Biochemist: The target is a bacterial transcriptional repressor: MERSTRQRRAIREAFLEADRPLSPQEVLELAKKRVPSLGLATVYRTLKGLVEEGFLTPVALPGEPPRYERAGRGHHHHFLCRHCGRVYELFGCDLLESALPPGFQAEGHEVTVYGRCPECYSQAG

The starting nanobody, numbered sequentially along its chain, is: EVQLVESGGGVVQPGGSLRLSCVASRITSDDYPMAWYRQTPGNQRDWLATIEDEKDAMYADSVKGRFTVSRDNAKNTVYLQMNSLRPEDTALYYCRDEYKGYWGQGTLVTVSS

The predicted pose of the binder on its target:
Amino acid sequence: MERSTRQRRAIREAFLEADRPLSPQEVLELAKKRVPSLGLATVYRTLKGLVEEGFLTPVALPGEPPRYERAGRGHHHHFLCRHCGRVYELFGCDLLESALPPGFQAEGHEVTVYGRCPECYSQAG
Amino acid sequence: EVQLVESGGGVVQPGGSLRLSCVASRITSDDYPMAWYRQTPGNQRDWLATIEDEKDAMYADSVKGRFTVSRDNAKNTVYLQMNSLRPEDTALYYCRDEYKGYWGQGTLVTVSS
Repeated sequence: MERSTRQRRAIREAFLEADRPLSPQEVLELAKKRVPSLGLATVYRTLKGLVEEGFLTPVALPGEPPRYERAGRGHHHHFLCRHCGRVYELFGCDLLESALPPGFQAEGHEVTVYGRCPECYSQAG
Repeated sequence: EVQLVESGGGVVQPGGSLRLSCVASRITSDDYPMAWYRQTPGNQRDWLATIEDEKDAMYADSVKGRFTVSRDNAKNTVYLQMNSLRPEDTALYYCRDEYKGYWGQGTLVTVSS
């Protein structure tokens, strides 16, 4: 098996296992379990290729370096844990339209929720 | 382990340019992605750009087209070229080792007329 094929497979599997948006550093941590020689620069290059082929979609969050998630997940929003930096997908957000003043027409929205994830919340007690 | 020292900050007029430098105490055997962030008082640090090697970089929308990150691995140095500066670019600018998460001390950029 060629090195690039093993590295690409390990990175793909990281996204399938985590089932959430991942930073390049998180991808490296997960994928090194299968390919210990994997470097961070290789992760960045592989992520770019996986976006180009349609496996991943970049996640842009205000003030944050990009995360990546599997493509084809439907309309959703994101939660950023300010303590650990992990990002999660949020599905089902219907409140925005009911909050519009009469006569306003929305052409789109982006929602990012900030807080502490269950792991960080339970550690803080 | 890795020490990061930013320099090149100062006072500049709107529309001006400034070049920041970040010298690392050592480069590992791997190419390390390096990044620039900035921070205003009372706010979190905002990501600006990441350079993964001498050829590839990513930018936040707020600075795309105005800022350019580059690196010289022979000098263990990462640069941030800032053009078309605006008053909202006033901040403390940090470089960061994206692999280990080390931060520099920051260099202050003030954009005022």

Structural biologist: Every structure and binding change here is computed, not measured in a lab.

Biochemist: Binder P33 in CDR1 rests against target L40 and Y44, and Y99 in CDR3 against target L28 and L40. How do P33T and Y99N affect the bound state?

Structural biologist: It is predicted to be greatly destabilised, with no reliable placement of the binder. Both swaps put polar groups beside L40, but their effects can't be separated.

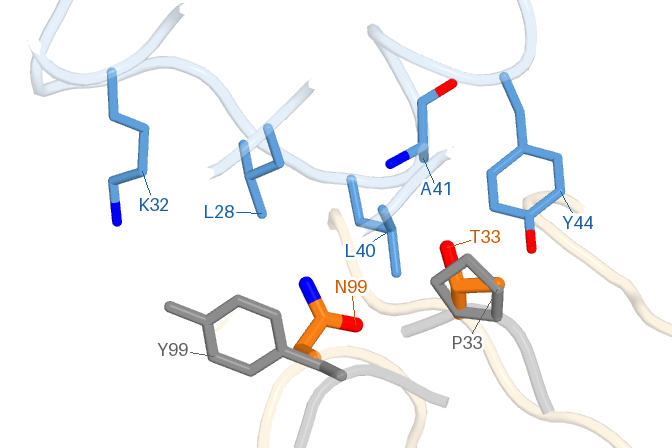
P33T and Y99N near target L28, L40 and Y44, with old side chains gray, new ones orange and target residues blue. These views use one predicted model apiece and draw its polar contacts as dashes; some don't hold up in repeat predictions, and the text doesn't count them.

Biochemist: In CDR2, D56 grazes target K48, and M58 lies on target Y44 and P66. True or false: D56A with M58L weakens binding.

Structural biologist: True, it is predicted to be far weaker, with an uncertain pose. Losing a charge near lysine or methionine's flexible reach could be responsible.

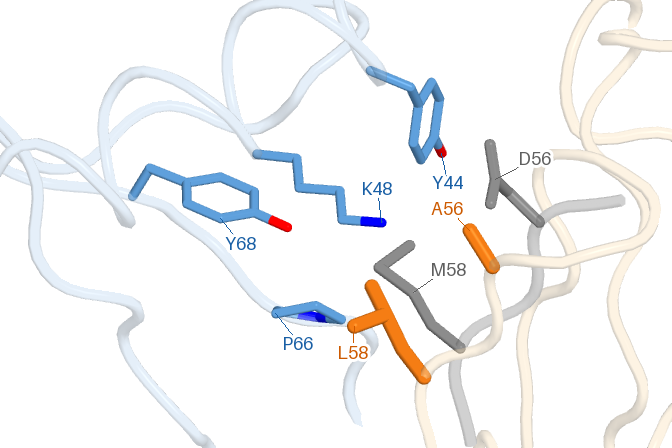
D56A and M58L near target Y44, K48 and P66.

Biochemist: CDR2's E52 leans on target Y44, while CDR3's E98 hydrogen-bonds to target Q25, partly through backbone. Do E52K and E98N hold the target more firmly than the incumbent, our best design so far?

Structural biologist: No, far less firmly in the prediction, which settles on no arrangement. Lysine may be repelled by target R45, and asparagine may fall short of Q25.

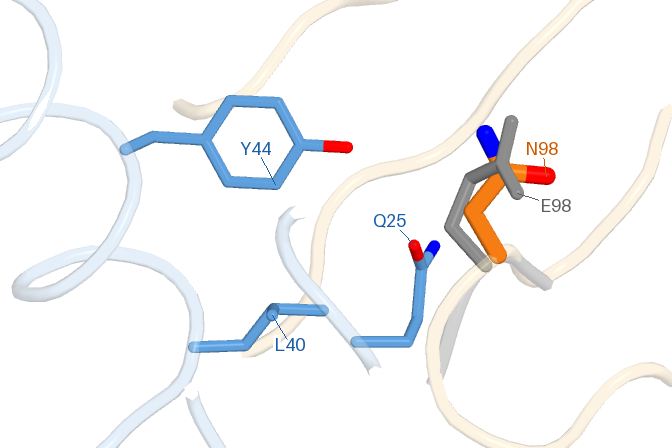
E98N near target Q25, L40 and Y44.

Biochemist: CDR2's T50 touches target Y44, and Y99 touches target L28 and L40. Which way does binding move with T50V and Y99F?

Structural biologist: Steeply downward, as modelled. Each swap removes a hydroxyl, but without a trustworthy pose, contacts can't explain the drop.

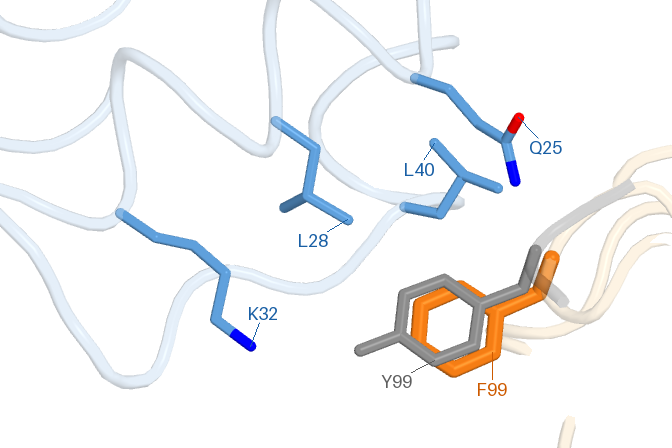
Y99F near target L28, K32 and L40.

Biochemist: CDR1's D31 brushes target A41, and P33 meets target L40 and Y44. Do D31P and P33K improve affinity?

Structural biologist: No, predicted affinity is far poorer and the placement doubtful. Proline may constrain the loop, and lysine brings charge to a largely nonpolar patch.

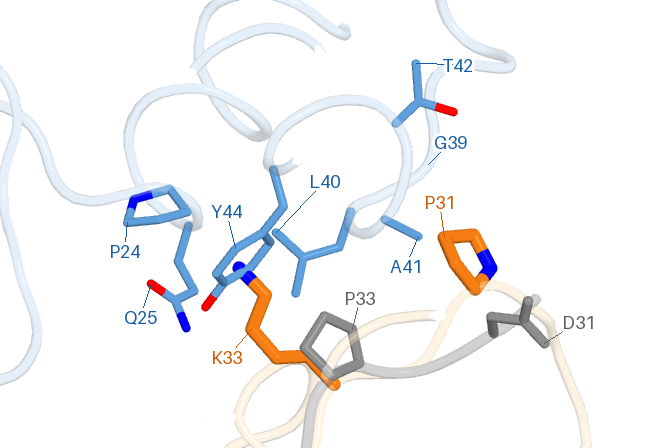
D31P and P33K near target L40, A41 and Y44.

Biochemist: P33 and T50 share target Y44. Sort P33G with T50I: stronger, weaker or unchanged?

Structural biologist: Much weaker by prediction, with no dependable pose. Glycine gives up side-chain packing, while isoleucine might crowd the tyrosine.

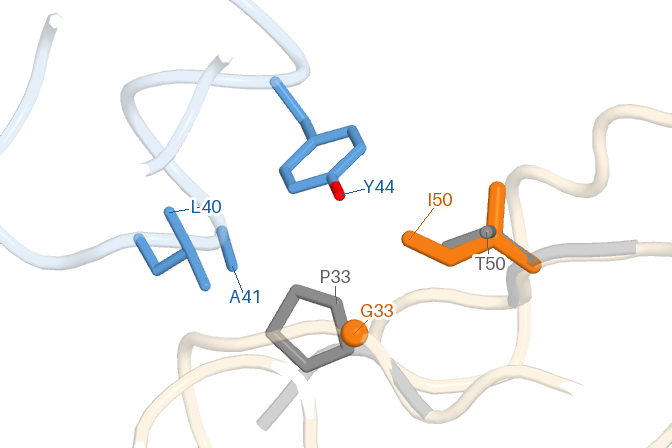
P33G and T50I near target L40, A41 and Y44.

Biochemist: What about the bound state with T50L, beside target Y44, and Y99F, beside target L28 and L40?

Structural biologist: The modelled complex is severely destabilised and its geometry unclear. Position 50 may prefer threonine to purely hydrophobic residues, though Y99F could equally be the cause.

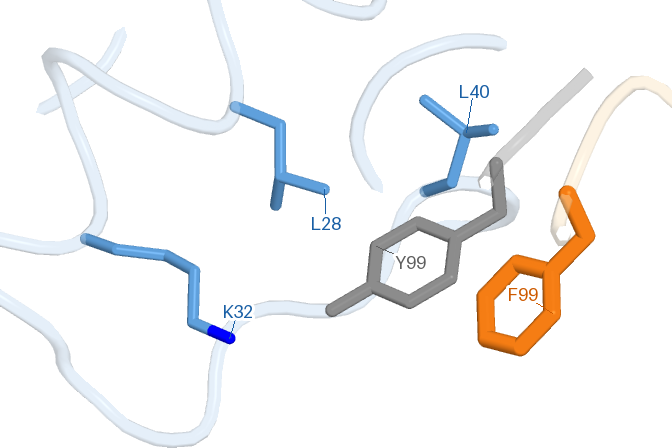
Y99F near target L28, K32 and L40.

Biochemist: P33 and E52 both contact target Y44. True or false: P33A with E52S makes a weaker binder.

Structural biologist: True, the predicted loss is clear, though smaller than the previous ones. The pose is uncertain, but both shorter side chains probably cover less of Y44.

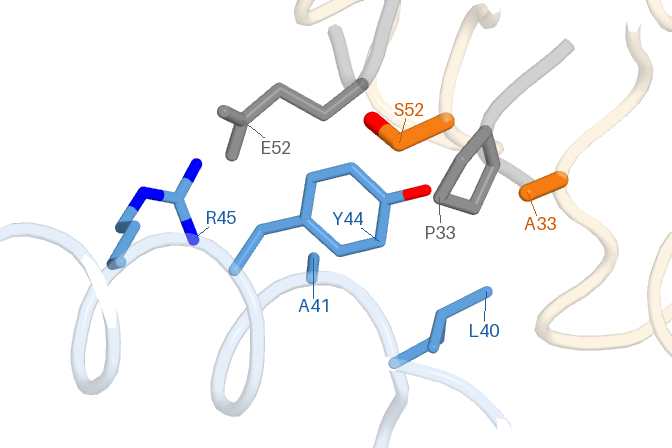
P33A and E52S near target L40, Y44 and R45.

Biochemist: P33 sits on target L40 and Y44, and E98 bonds to target Q25. Is the grip firmer with P33Y and E98Q?

Structural biologist: No, the computed grip is far looser, without a convincing pose. Tyrosine may be too bulky here, and glutamine changes the hydrogen bonding on offer to Q25.

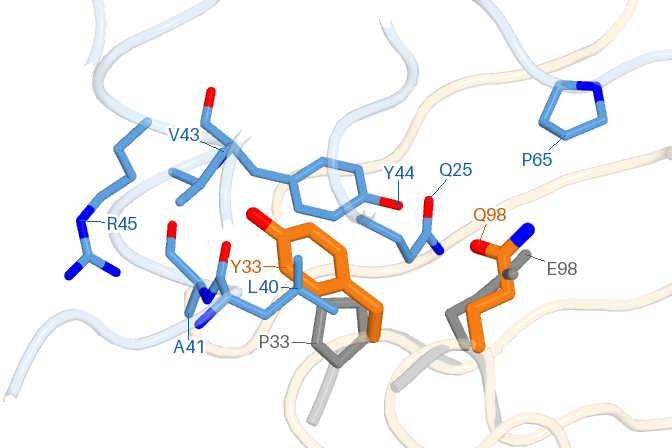
P33Y and E98Q near target Q25, L40 and Y44.

Biochemist: P33V alters that same contact with target L40 and Y44, and E54D alters a CDR2 residue with no steady partner. Which way does binding go?

Structural biologist: Sharply upward in the prediction, so both swaps enter the incumbent. V33 keeps L40 and Y44 and adds target A41, while binder D31 now nestles against target G39. D54 still has no steady partner. Valine's compact, nonpolar branch plausibly fits this patch, although E54D may contribute.

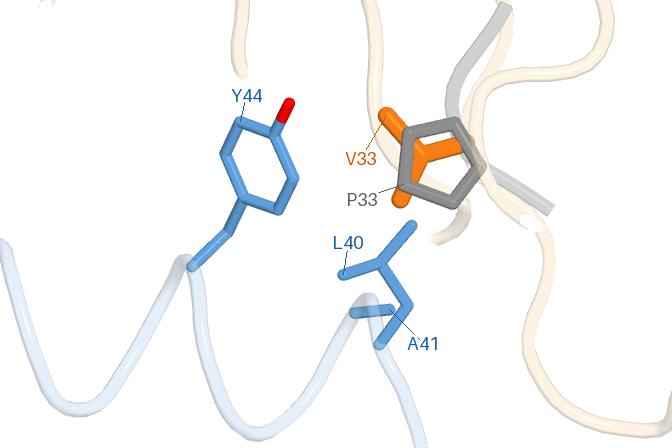
P33V near target L40, A41 and Y44.

Biochemist: CDR2's D53 forms a salt bridge with target R45, and Y99 lies on target L28 and L40. Do D53T and Y99N give better affinity than the new incumbent?

Structural biologist: No, predicted affinity is about equal, so neither is kept. T53 only skims target A41, but binder D54 picks up a bridge to R45, perhaps compensating. N99 retains L40 and loses L28, suggesting the aromatic ring is dispensable.

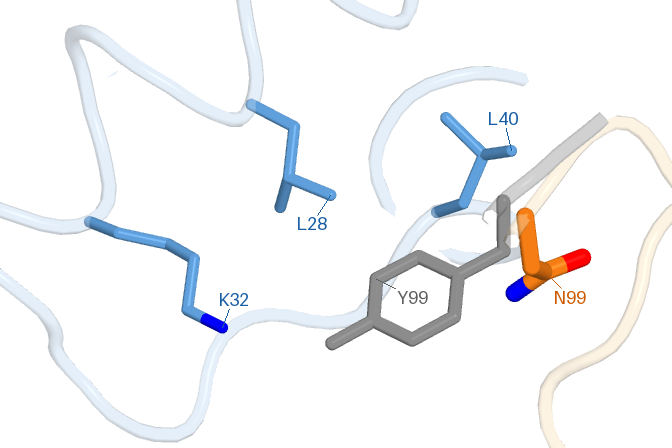
Y99N near target L28, K32 and L40.

Biochemist: D31 now touches target G39 and A41 and hydrogen-bonds to A41's backbone; Y99 still meets target L28 and L40. Is D31Y with Y99F stronger, weaker or unchanged?

Structural biologist: Far weaker, as computed, with no secure placement. D31 sits at the start of a target helix, where backbone NH groups suit a small carboxylate, so tyrosine probably fits badly. Y99F's share is unknown.

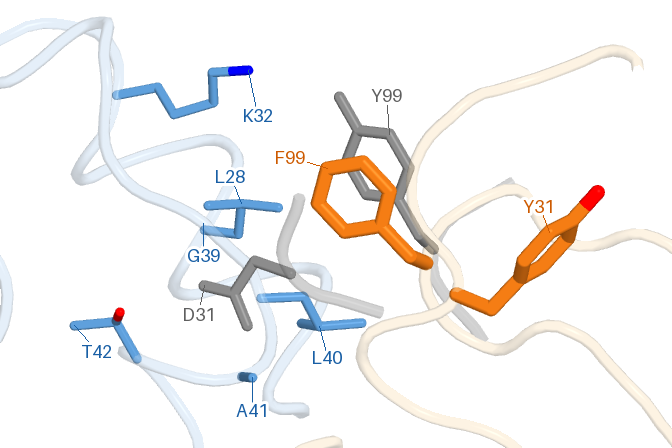
D31Y and Y99F near target L28, G39, L40 and A41.

Biochemist: In the incumbent, D56 makes a salt bridge with target K48, and E98 bonds to target Q25. What do D56E and E98A do to the bound state?

Structural biologist: They greatly destabilise it in the prediction, leaving the pose unresolved. Alanine cannot make side-chain hydrogen bonds, and the longer glutamate may misplace the charge.

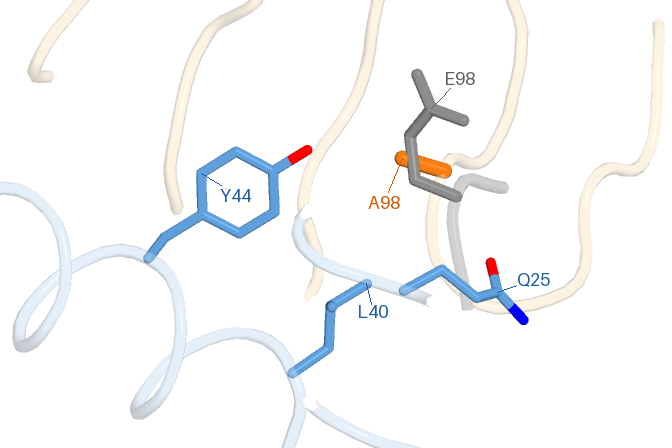
E98A near target Q25, L40 and Y44.

Biochemist: D31 holds target G39 and A41, and T50 contacts target Y44. True or false: D31N with T50D weakens binding.

Structural biologist: True, predicted binding falls a long way, and no pose is credible. Asparagine drops the charge at the helix start, while aspartate adds one against an aromatic ring. Either might be costly.

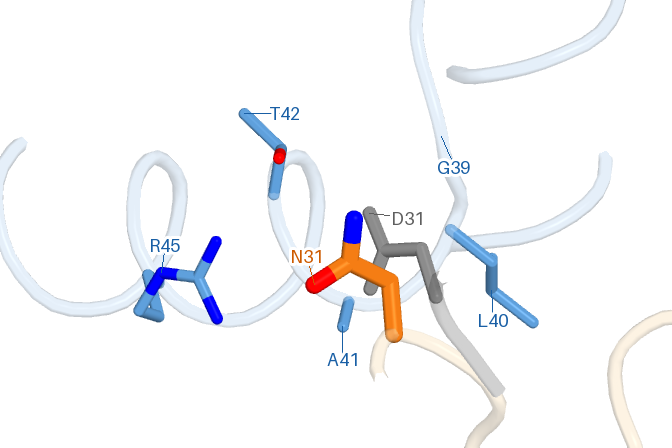
D31N near target G39, L40, A41 and T42.

Biochemist: CDR1's Y32 has no lasting target contact, and Y99 touches target L28 and L40. Do Y32N and Y99N bind more firmly than the incumbent?

Structural biologist: Yes, plainly more firmly by prediction, and both are carried forward. N32 just reaches target A41, and N99 keeps only L40. Those contacts hardly explain the gain. Since Y99N brought no net change alongside D53T, Y32N may be helping CDR1 settle, but it never appears alone.

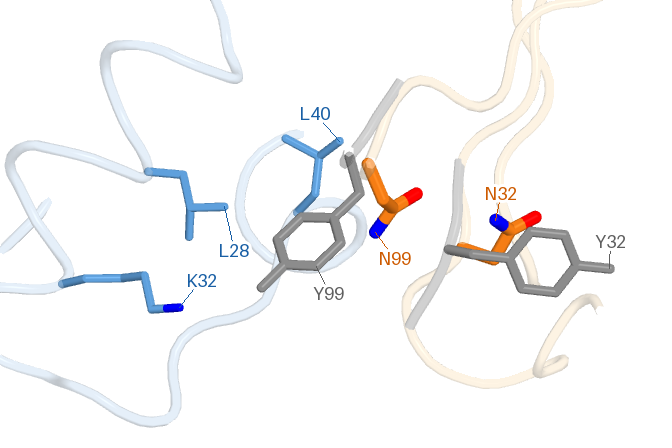
Y32N and Y99N, with target L28, K32 and L40.

Biochemist: D31 now lies against target G39, L40 and A41, hydrogen-bonding to the backbone of the last two, and D54 pairs with target R45. Where does binding go with D31F and D54R?

Structural biologist: Far downward in the prediction, with the pose in doubt. Phenylalanine's side chain cannot accept those hydrogen bonds, and arginine would likely repel R45.

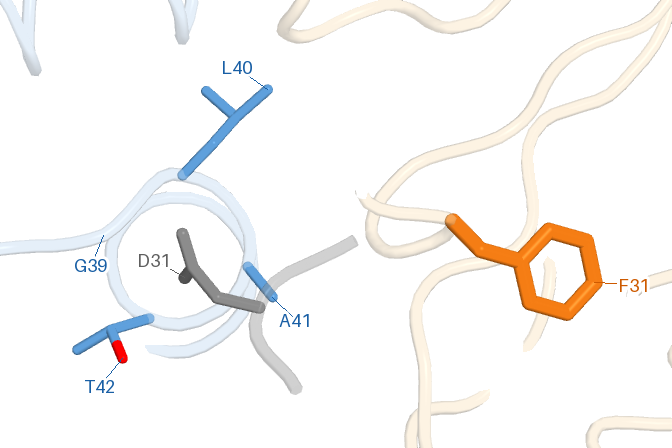
D31F near target G39, L40, A41 and T42.

Biochemist: Which design is best overall?

Structural biologist: The one carrying Y32N, P33V, E54D and Y99N. It has a confidently modelled interface and is predicted to bind far better than the start: EVQLVESGGGVVQPGGSLRLSCVASRITSDDNVMAWYRQTPGNQRDWLATIEDDKDAMYADSVKGRFTVSRDNAKNTVYLQMNSLRPEDTALYYCRDENKGYWGQGTLVTVSS

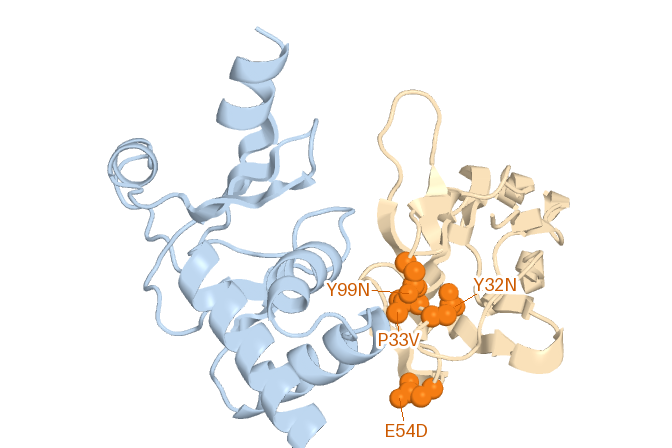
The final complex, with the target pale blue, the binder pale orange and side chains that differ from the start as orange spheres.

Biochemist: What does this target want from a binder?

Structural biologist: The predictions favor aspartate at binder position 31, bonding to the backbone of target L40 and A41, and compact, nonpolar valine at 33, against target L40, A41 and Y44. Binder T50, E52 and M58 also cover Y44.

They favor an acidic CDR2, with E52, D53 and D54 pairing with target R45 and D56 with target K48, though D53 appears replaceable with D54 present. Binder E98 hydrogen-bonds to target Q25, and small, polar asparagine serves at 32 and 99. In the framework, never varied here, W47 meets target G63 through P66, D46 touches target G63 and Q44 touches target R82.

They disfavor replacing D31, T50 or E98, putting positive charge near target R45, and using tiny, polar or bulky residues at 33. Every variant with Y99F also fares poorly. Because all swaps come in pairs, these preferences at single positions remain inferences.